Scientist: A lone phenylalanine sits in a loop at the edge of this site, on a blue copper protein-like target from Caryophyllales. The binder is a nanobody, numbered sequentially along its chain.

The target is: MNKKLSTIAISYITILIYLGYAQVISSKVYTVGDNHGWGPGNDYSKWAKGKTFYKGDILVFHYAEGYSVDEVDAKRFKKCDSTYSLYSATDGNSSITLKKSGVHYFIGGLFNECSQGMNLTLTVN

The starting nanobody is: QVQLVESGGGLVQPGGSLRLSCAASGFTYSIKIMYWVRQAPGKGPEWLSHMTVETGDTKYTDSVKGRFTISRDNAKNTLYLQMNSLKPDDTAVYYCVATVGSGYYIKYWGQGTQVTVSS

Computed backbone of the complex, before any changes:
Amino acid sequence: MNKKLSTIAISYITILIYLGYAQVISSKVYTVGDNHGWGPGNDYSKWAKGKTFYKGDILVFHYAEGYSVDEVDAKRFKKCDSTYSLYSATDGNSSITLKKSGVHYFIGGLFNECSQGMNLTLTVN
Amino acid sequence: QVQLVESGGGLVQPGGSLRLSCAASGFTYSIKIMYWVRQAPGKGPEWLSHMTVETGDTKYTDSVKGRFTISRDNAKNTLYLQMNSLKPDDTAVYYCVATVGSGYYIKYWGQGTQVTVSS
Repeated sequence: MNKKLSTIAISYITILIYLGYAQVISSKVYTVGDNHGWGPGNDYSKWAKGKTFYKGDILVFHYAEGYSVDEVDAKRFKKCDSTYSLYSATDGNSSITLKKSGVHYFIGGLFNECSQGMNLTLTVN
Repeated sequence: QVQLVESGGGLVQPGGSLRLSCAASGFTYSIKIMYWVRQAPGKGPEWLSHMTVETGDTKYTDSVKGRFTISRDNAKNTLYLQMNSLKPDDTAVYYCVATVGSGYYIKYWGQGTQVTVSS
């Protein structure tokens, strides 16, 4: 009785460890712009090139005082318009979890920073 | 109806002081962040300061640190900017901005108040 229960419990524990380990491995944290951070005058399409994003991945934005990060829809992204956004932060260190598949659009600033390169498009699988 | 109304601008001599007010009314959703920005003639707009309403945390641009103070009277739903040691370079239209959120974030702008610093 105890020998059969030990064998079954070890198998379940191994499966649970594997499933938990797989969940930890599947989420990835990206620092947007790496050491350059989030600001005008950078090319974030270059930063995103070669990266694959999945639901559960986390974007971390580091930026100076006076900047922001806003997640917007496609129309507003094209206009660099942050007047209506899905997410808005100004705290200089923002973490955003990618919860939905599809194209995501991020812009910076209240003013012309977005048109100066403070923008990012990426696709979440 | 949602409104942000700035007041307290005017003409002042260099070294003088002004206190700007921004009265917020008609908001259905909570205000998350309030800002002061300005635009001088022939220059791009400039962020000066903001306050995170929930925490009271404040931030300032370097050019106004030590001279300008942002504050808020929660009972009156009014944002203030105390401006001391004013310089001619502070001449601008000053705007109040509020970010309002409840699932989505909307930014509202006031119409501005003129500050002129001149001898």

How do they meet?

Colleague: All structures and binding effects here are computed, not measured. That phenylalanine, Phe111, rests against the binder's framework residues Val37, Pro45 and Trp109. The binder's CDR3 runs along the target from Ser82 to Ser88, while CDR1 and CDR2 reach the target's Thr90. Each mutant is compared with the baseline, the best design so far.

Scientist: What does K59R+Y105I do to the binder?

Colleague: It ranks far worse, with no reliable pose. Lys59 in CDR2 lay against the target's Glu65. Tyr105 in CDR3 paired its backbone with the target's Ser85 and covered Leu86, Tyr87 and Ser88. Branched isoleucine may fit that strand poorly, but either change could be responsible.

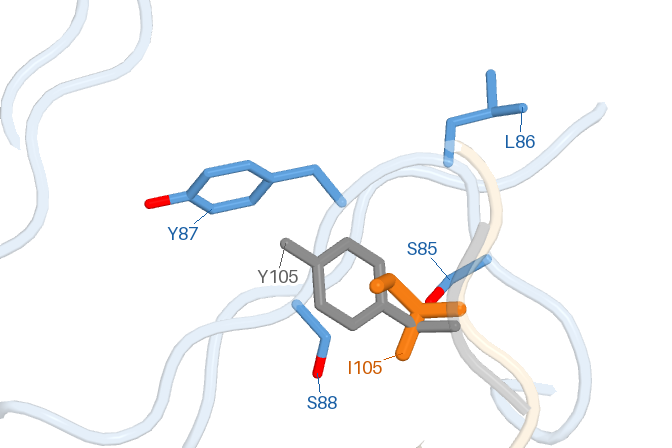
Y105I beside target residues Ser85 to Ser88, with the old side chain gray, the new one orange and the target's residues blue. Throughout, dashed lines are the polar contacts of just the one model drawn; only those that persist from model to model count as bonds in the text.

Scientist: And Y35T+Y105L?

Colleague: This is far inferior by the score, and its placement is uncertain. Tyr35 in CDR1 touched the target's Thr90 and Leu110. Two interface rings give way to smaller side chains at once, so their effects cannot be separated.

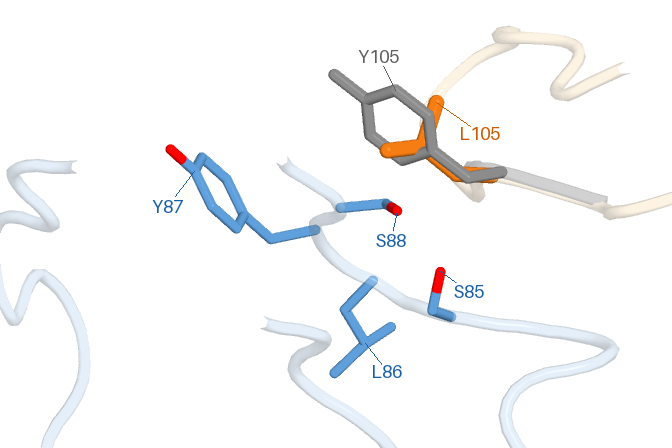
Y105L with the target's Ser85, Leu86, Tyr87 and Ser88.

Scientist: How about I33Q+K107S?

Colleague: The mutant ranks much worse and has no dependable pose. Ile33 in CDR1 only grazed the target's Thr90. Lys107 in CDR3, however, formed a salt bridge with the target's Asp70, hydrogen-bonded to Ser82, Thr83 and Ser88, and leaned on Leu110. Serine lacks both the charge and the reach, making it the likelier cause.

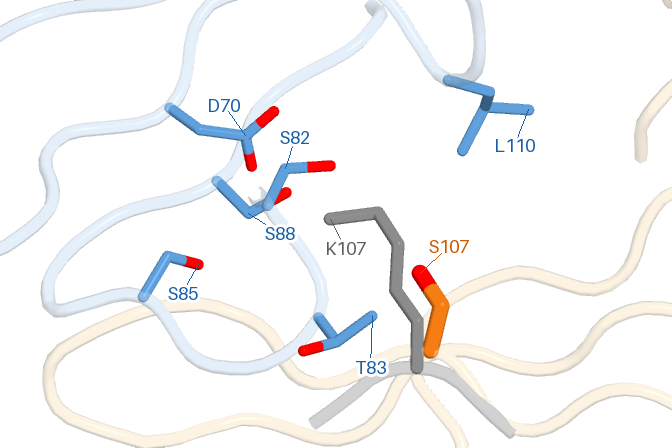
K107S laid onto the earlier design's pose, near the target's Asp70, Ser82, Thr83, Ser88 and Leu110.

Scientist: What happens with I33L+G103N?

Colleague: It is greatly inferior by the score, with no clear placement. The binder's Ile33 and Gly103 merely brushed the target's Thr90 and Leu86, respectively, so contacts explain little. CDR3 may need glycine's flexibility, though that is a guess.

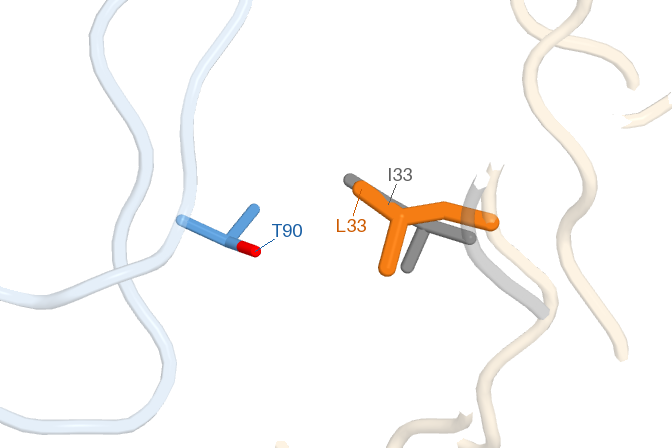
I33L next to the target's Thr90.

Scientist: And G103R+Y105D, both in CDR3?

Colleague: That pair ranks far worse, and no trustworthy pose emerges. A bulky arginine replaces the glycine near the target's Leu86, and a short acid replaces the ring lying on Leu86 to Ser88. Either could disturb the loop's fit.

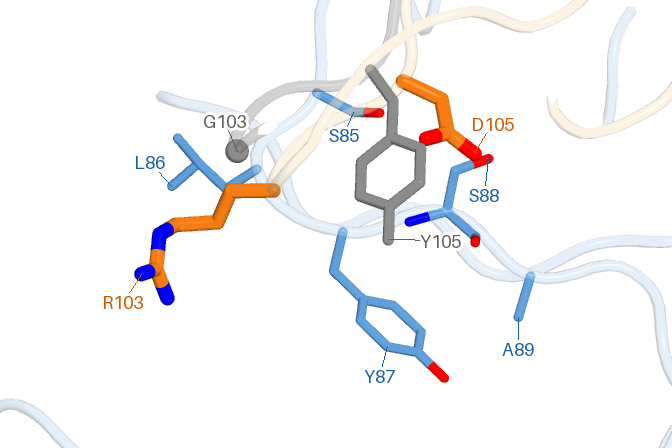
Y105D and G103R laid onto the earlier design's pose, alongside target residues Ser85 to Ala89.

Scientist: What about G101A alone?

Colleague: It ranks about level with the baseline, which stays. Neither glycine nor alanine at this CDR3 position has a lasting contact with the target, so the extra methyl group seems to matter little.

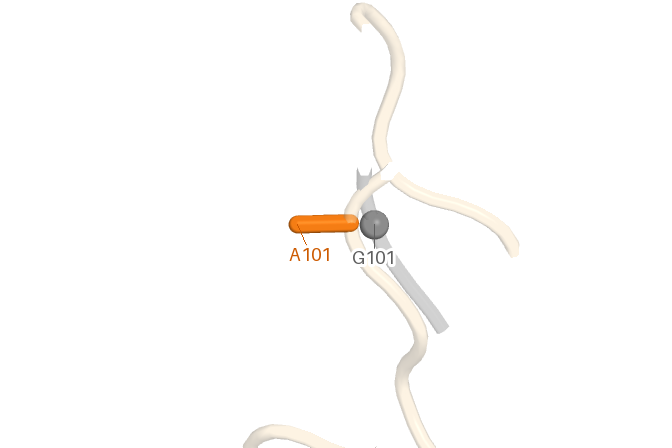
G101A, with no target residue close enough to be drawn.

Scientist: How does Y105D+I106L fare?

Colleague: Far worse in rank, without a settled pose. The binder's Ile106 rested on the target's Tyr84. Leucine keeps that hydrophobic character, so I suspect the aspartate more, although neither change is isolated.

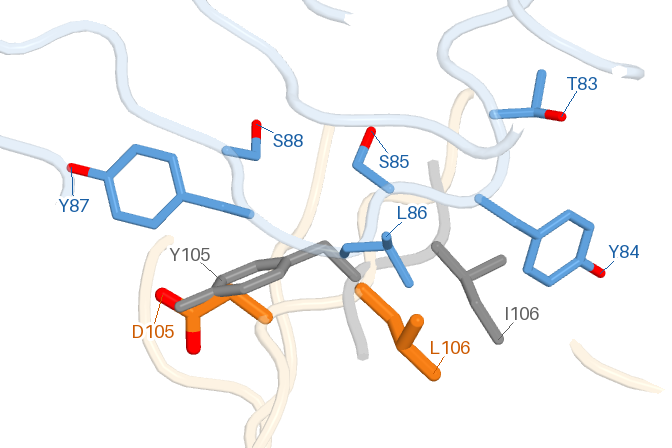
Y105D and I106L along target residues Thr83 to Ser88.

Scientist: And K59D by itself?

Colleague: It is far inferior by the score, and the pose becomes unreliable. The binder's Lys59 lay against the target's Glu65. Aspartate shortens the side chain and puts a negative charge near another, so repulsion is a plausible reason.

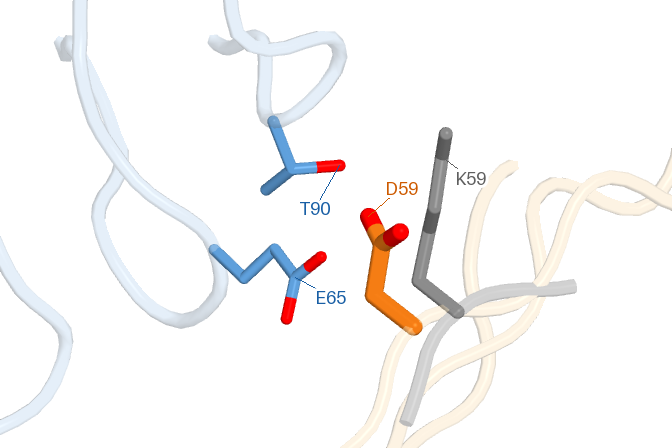
K59D with the target's Glu65 and Thr90.

Scientist: What do I33D+Y35Q do in CDR1?

Colleague: Together they rank better and become the baseline. Asp33 skims the target's Thr90, as isoleucine did. Gln35 gives up tyrosine's packing on Thr90 and only brushes Leu110, while the binder's Lys59 gains a hydrogen bond to Thr90's backbone. Removing the ring may let that target loop settle closer, but the credit belongs to the pair.

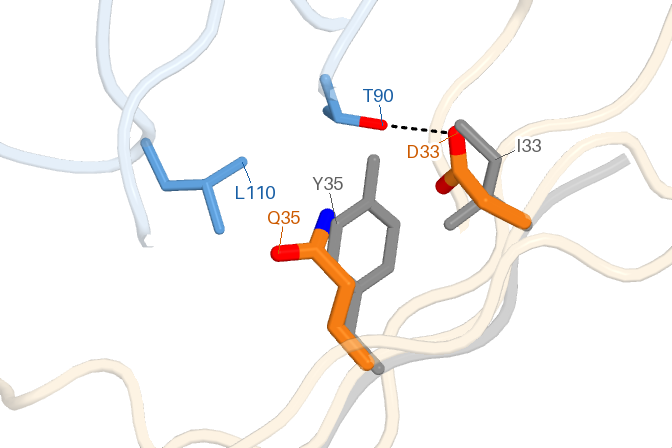
Y35Q and I33D near the target's Thr90 and Leu110.

Scientist: What about H50L on that baseline?

Colleague: It is superior by the score and is carried forward. His50 in CDR2 both hydrogen-bonded to the target's Thr90 and packed against it, whereas leucine only packs. Threonine offers a methyl group as well as a hydroxyl, and a nonpolar neighbor may suit it better from this side.

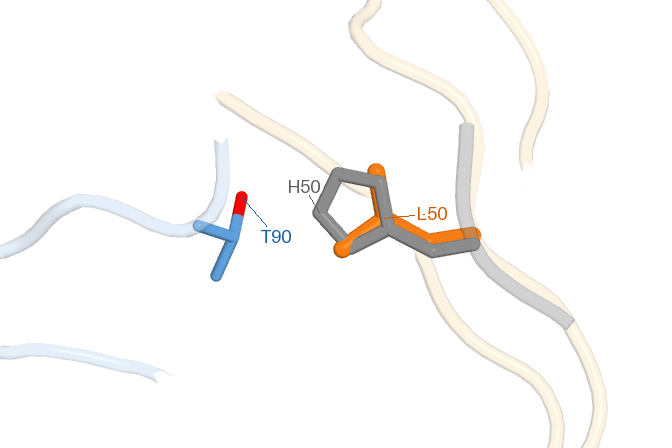
H50L beside the target's Thr90.

Scientist: And Y105D+I106M?

Colleague: The rank is much worse. Met106 still meets the target's Tyr84. Asp105 keeps the backbone pairing with Ser85, touches Ser88 and adds a hydrogen bond to its backbone, but loses Leu86 and Tyr87. The new bond apparently does not make up for what this pair costs.

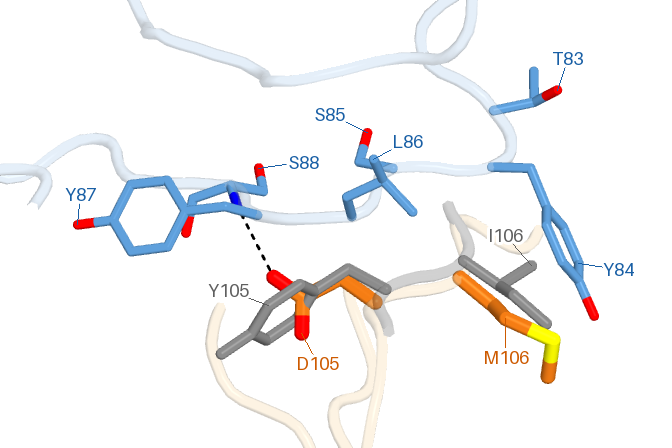
Y105D and I106M against target residues Thr83 to Ser88.

Scientist: How about Q35Y+K107R?

Colleague: That mutant is far inferior by the score. The restored Tyr35 packs on the target's Thr90. Arg107 keeps the Asp70 salt bridge and bonds to Ser82, Thr83, Ser88 and the backbone of the target's Gly109. These contacts don't explain the drop, though the returning ring might crowd Thr90.

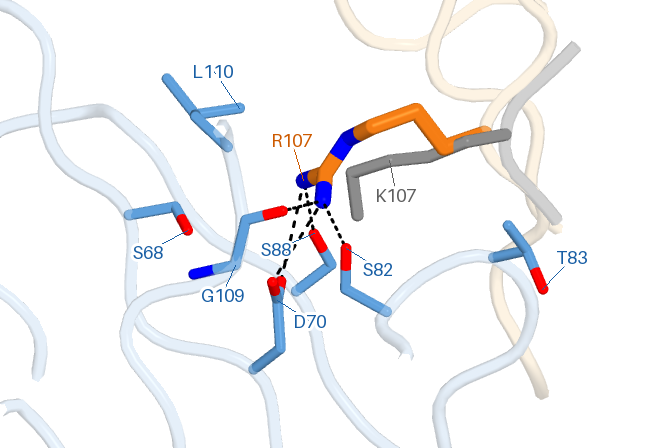
K107R among target residues including Asp70, Ser82, Ser88, Gly109 and Leu110.

Scientist: What of Y105D+I106Q?

Colleague: It ranks far worse. Gln106 stays on the target's Tyr84, and Asp105 bonds to Ser85 and Ser88, but again leaves Leu86 and Tyr87 uncovered. Three different partners at binder position 106 have accompanied the same result, which points toward the aspartate.

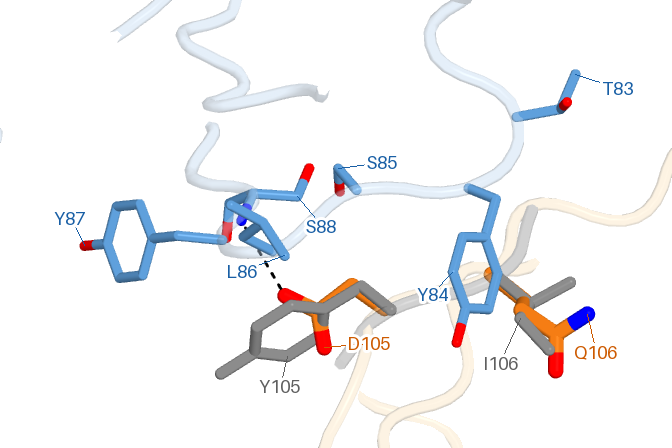
Y105D and I106Q beside target residues Thr83 to Ser88.

Scientist: And D33F+Y104P?

Colleague: This one is inferior by the score. In the current baseline, Asp33 hydrogen-bonds to the target's Thr90, and phenylalanine trades that bond for packing on Ala89 and Thr90. In CDR3, Pro104 touches the target's Tyr84 as tyrosine did, but constrains the backbone. Either the lost bond or the stiffer loop could matter.

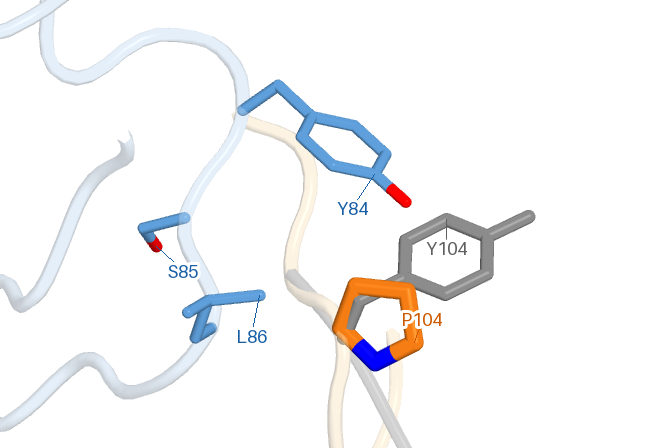
Y104P with the target's Tyr84, Ser85 and Leu86.

Scientist: What does D33Y+Y105M give?

Colleague: Roughly a tie in rank, so the baseline is unchanged. Tyr33 packs on the target's Ala89 and Thr90 and bonds to Thr90's backbone. Met105 retains Ser85 and Ser88 but loses Leu86 and Tyr87. Flexible methionine may be tolerable there, or a gain at position 33 may offset a loss.

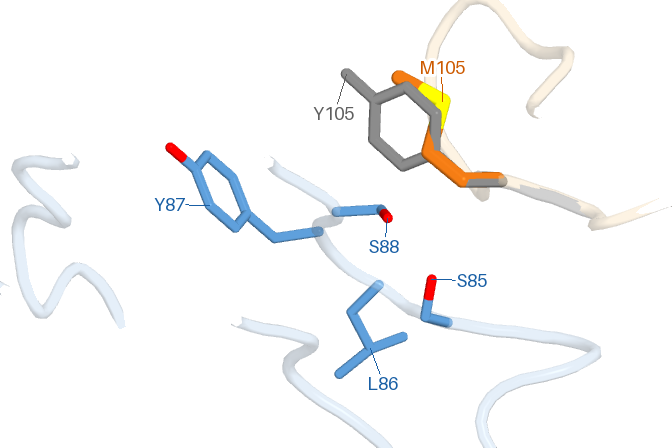
Y105M along target residues Ser85 to Ser88.

Scientist: And Y105L alone?

Colleague: It ranks far worse, with no reliable pose, and this time the cause is a single change. Hydrophobicity alone seems insufficient at binder position 105. Leucine's forked shape presumably cannot lie along the target's Leu86, Tyr87 and Ser88 as the flat ring does.

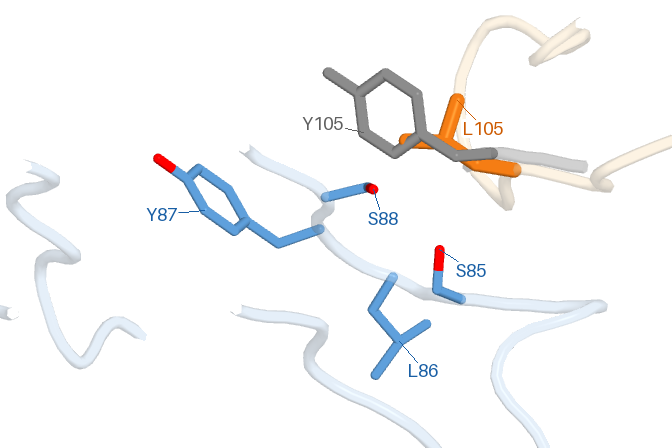
Y105L against target residues Ser85 to Ser88.

Scientist: How about D33I+Y104L?

Colleague: The pair ranks worse. Ile33 cannot make aspartate's hydrogen bond and scarcely reaches the target's Thr90. Leu104 rests on the target's Leu86 instead of Tyr84. A polar contact and an aromatic one disappear together, so either may contribute.

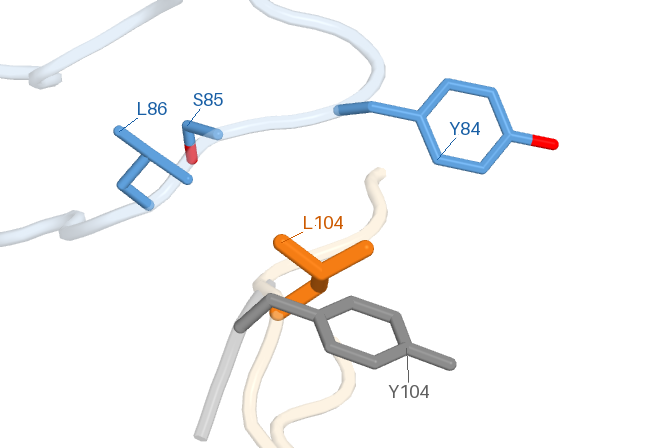
Y104L near the target's Tyr84, Ser85 and Leu86.

Scientist: And G101I+K107R?

Colleague: It is superior by the score and becomes the baseline. Ile101, like glycine, has no persistent target contact. Arg107 keeps lysine's contacts, including the salt bridge to the target's Asp70, and adds a hydrogen bond to Ser82's side chain and packing on Thr83. Its broad guanidinium group may suit this polar cluster, but Ile101 could help by shaping the loop. The earlier drop with arginine now looks more likely to stem from Q35Y.

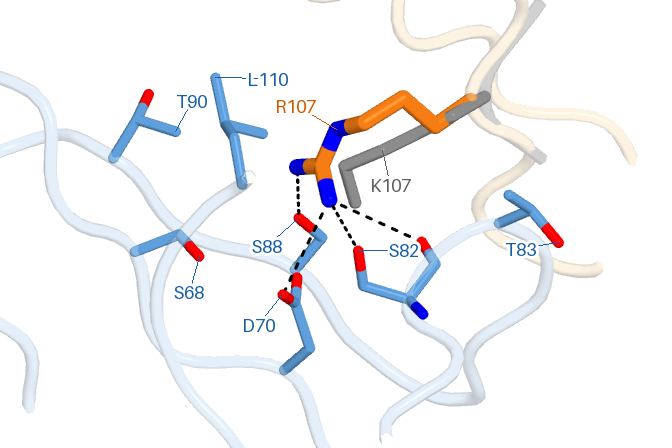
K107R surrounded by target residues including Asp70, Ser82, Thr83, Ser88 and Leu110.

Scientist: Which design comes out best overall?

Colleague: That one, carrying I33D+Y35Q+H50L+G101I+K107R. It ranks far better than the start, and its predicted interface is confident.

Its sequence is: QVQLVESGGGLVQPGGSLRLSCAASGFTYSIKDMQWVRQAPGKGPEWLSLMTVETGDTKYTDSVKGRFTISRDNAKNTLYLQMNSLKPDDTAVYYCVATVISGYYIRYWGQGTQVTVSS

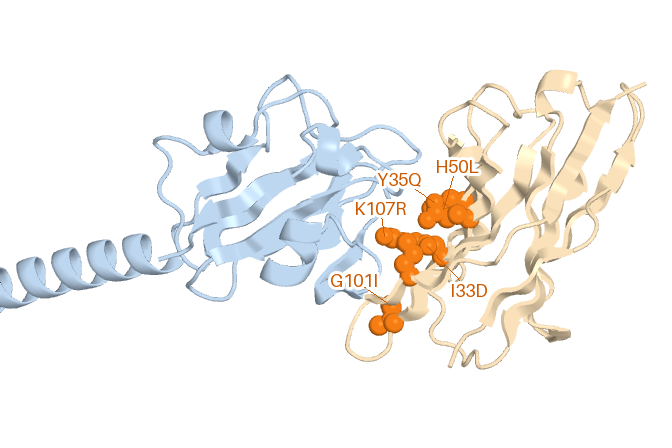
The whole final complex, with the target pale blue, the binder pale orange and side chains that differ from the start as orange spheres.

Scientist: So what does this target want from a binder?

Colleague: The predictions favor a CDR3 that pairs its backbone with the target's Thr83 and Ser85. The binder's Tyr105 covers Leu86 to Ser88, while Tyr104 and Ile106 rest on the target's Tyr84. Binder position 107 calls for a long, positive side chain reaching the target's Asp70, with arginine in the best design.

Around the target's Thr90, they favor nonpolar leucine at binder position 50 and the pairing of Asp33 with Gln35, with the binder's Lys32 supplying another hydrogen bond. The binder's Lys59 spans the target's Glu65 and the backbone of Thr90 and Asp91. Framework contacts also persist, with Val37, Pro45 and Trp109 on the target's Phe111 and Trp47 on its Glu65 and Gly66, though no mutant tests them.

The clearest things to avoid in the binder are aspartate at 59 and leucine at 105, each costly on its own. Aspartate or isoleucine at 105, serine at 107, replacing Gly103 or Tyr104, and restoring Tyr35 are also disfavored, but only on the evidence of paired changes.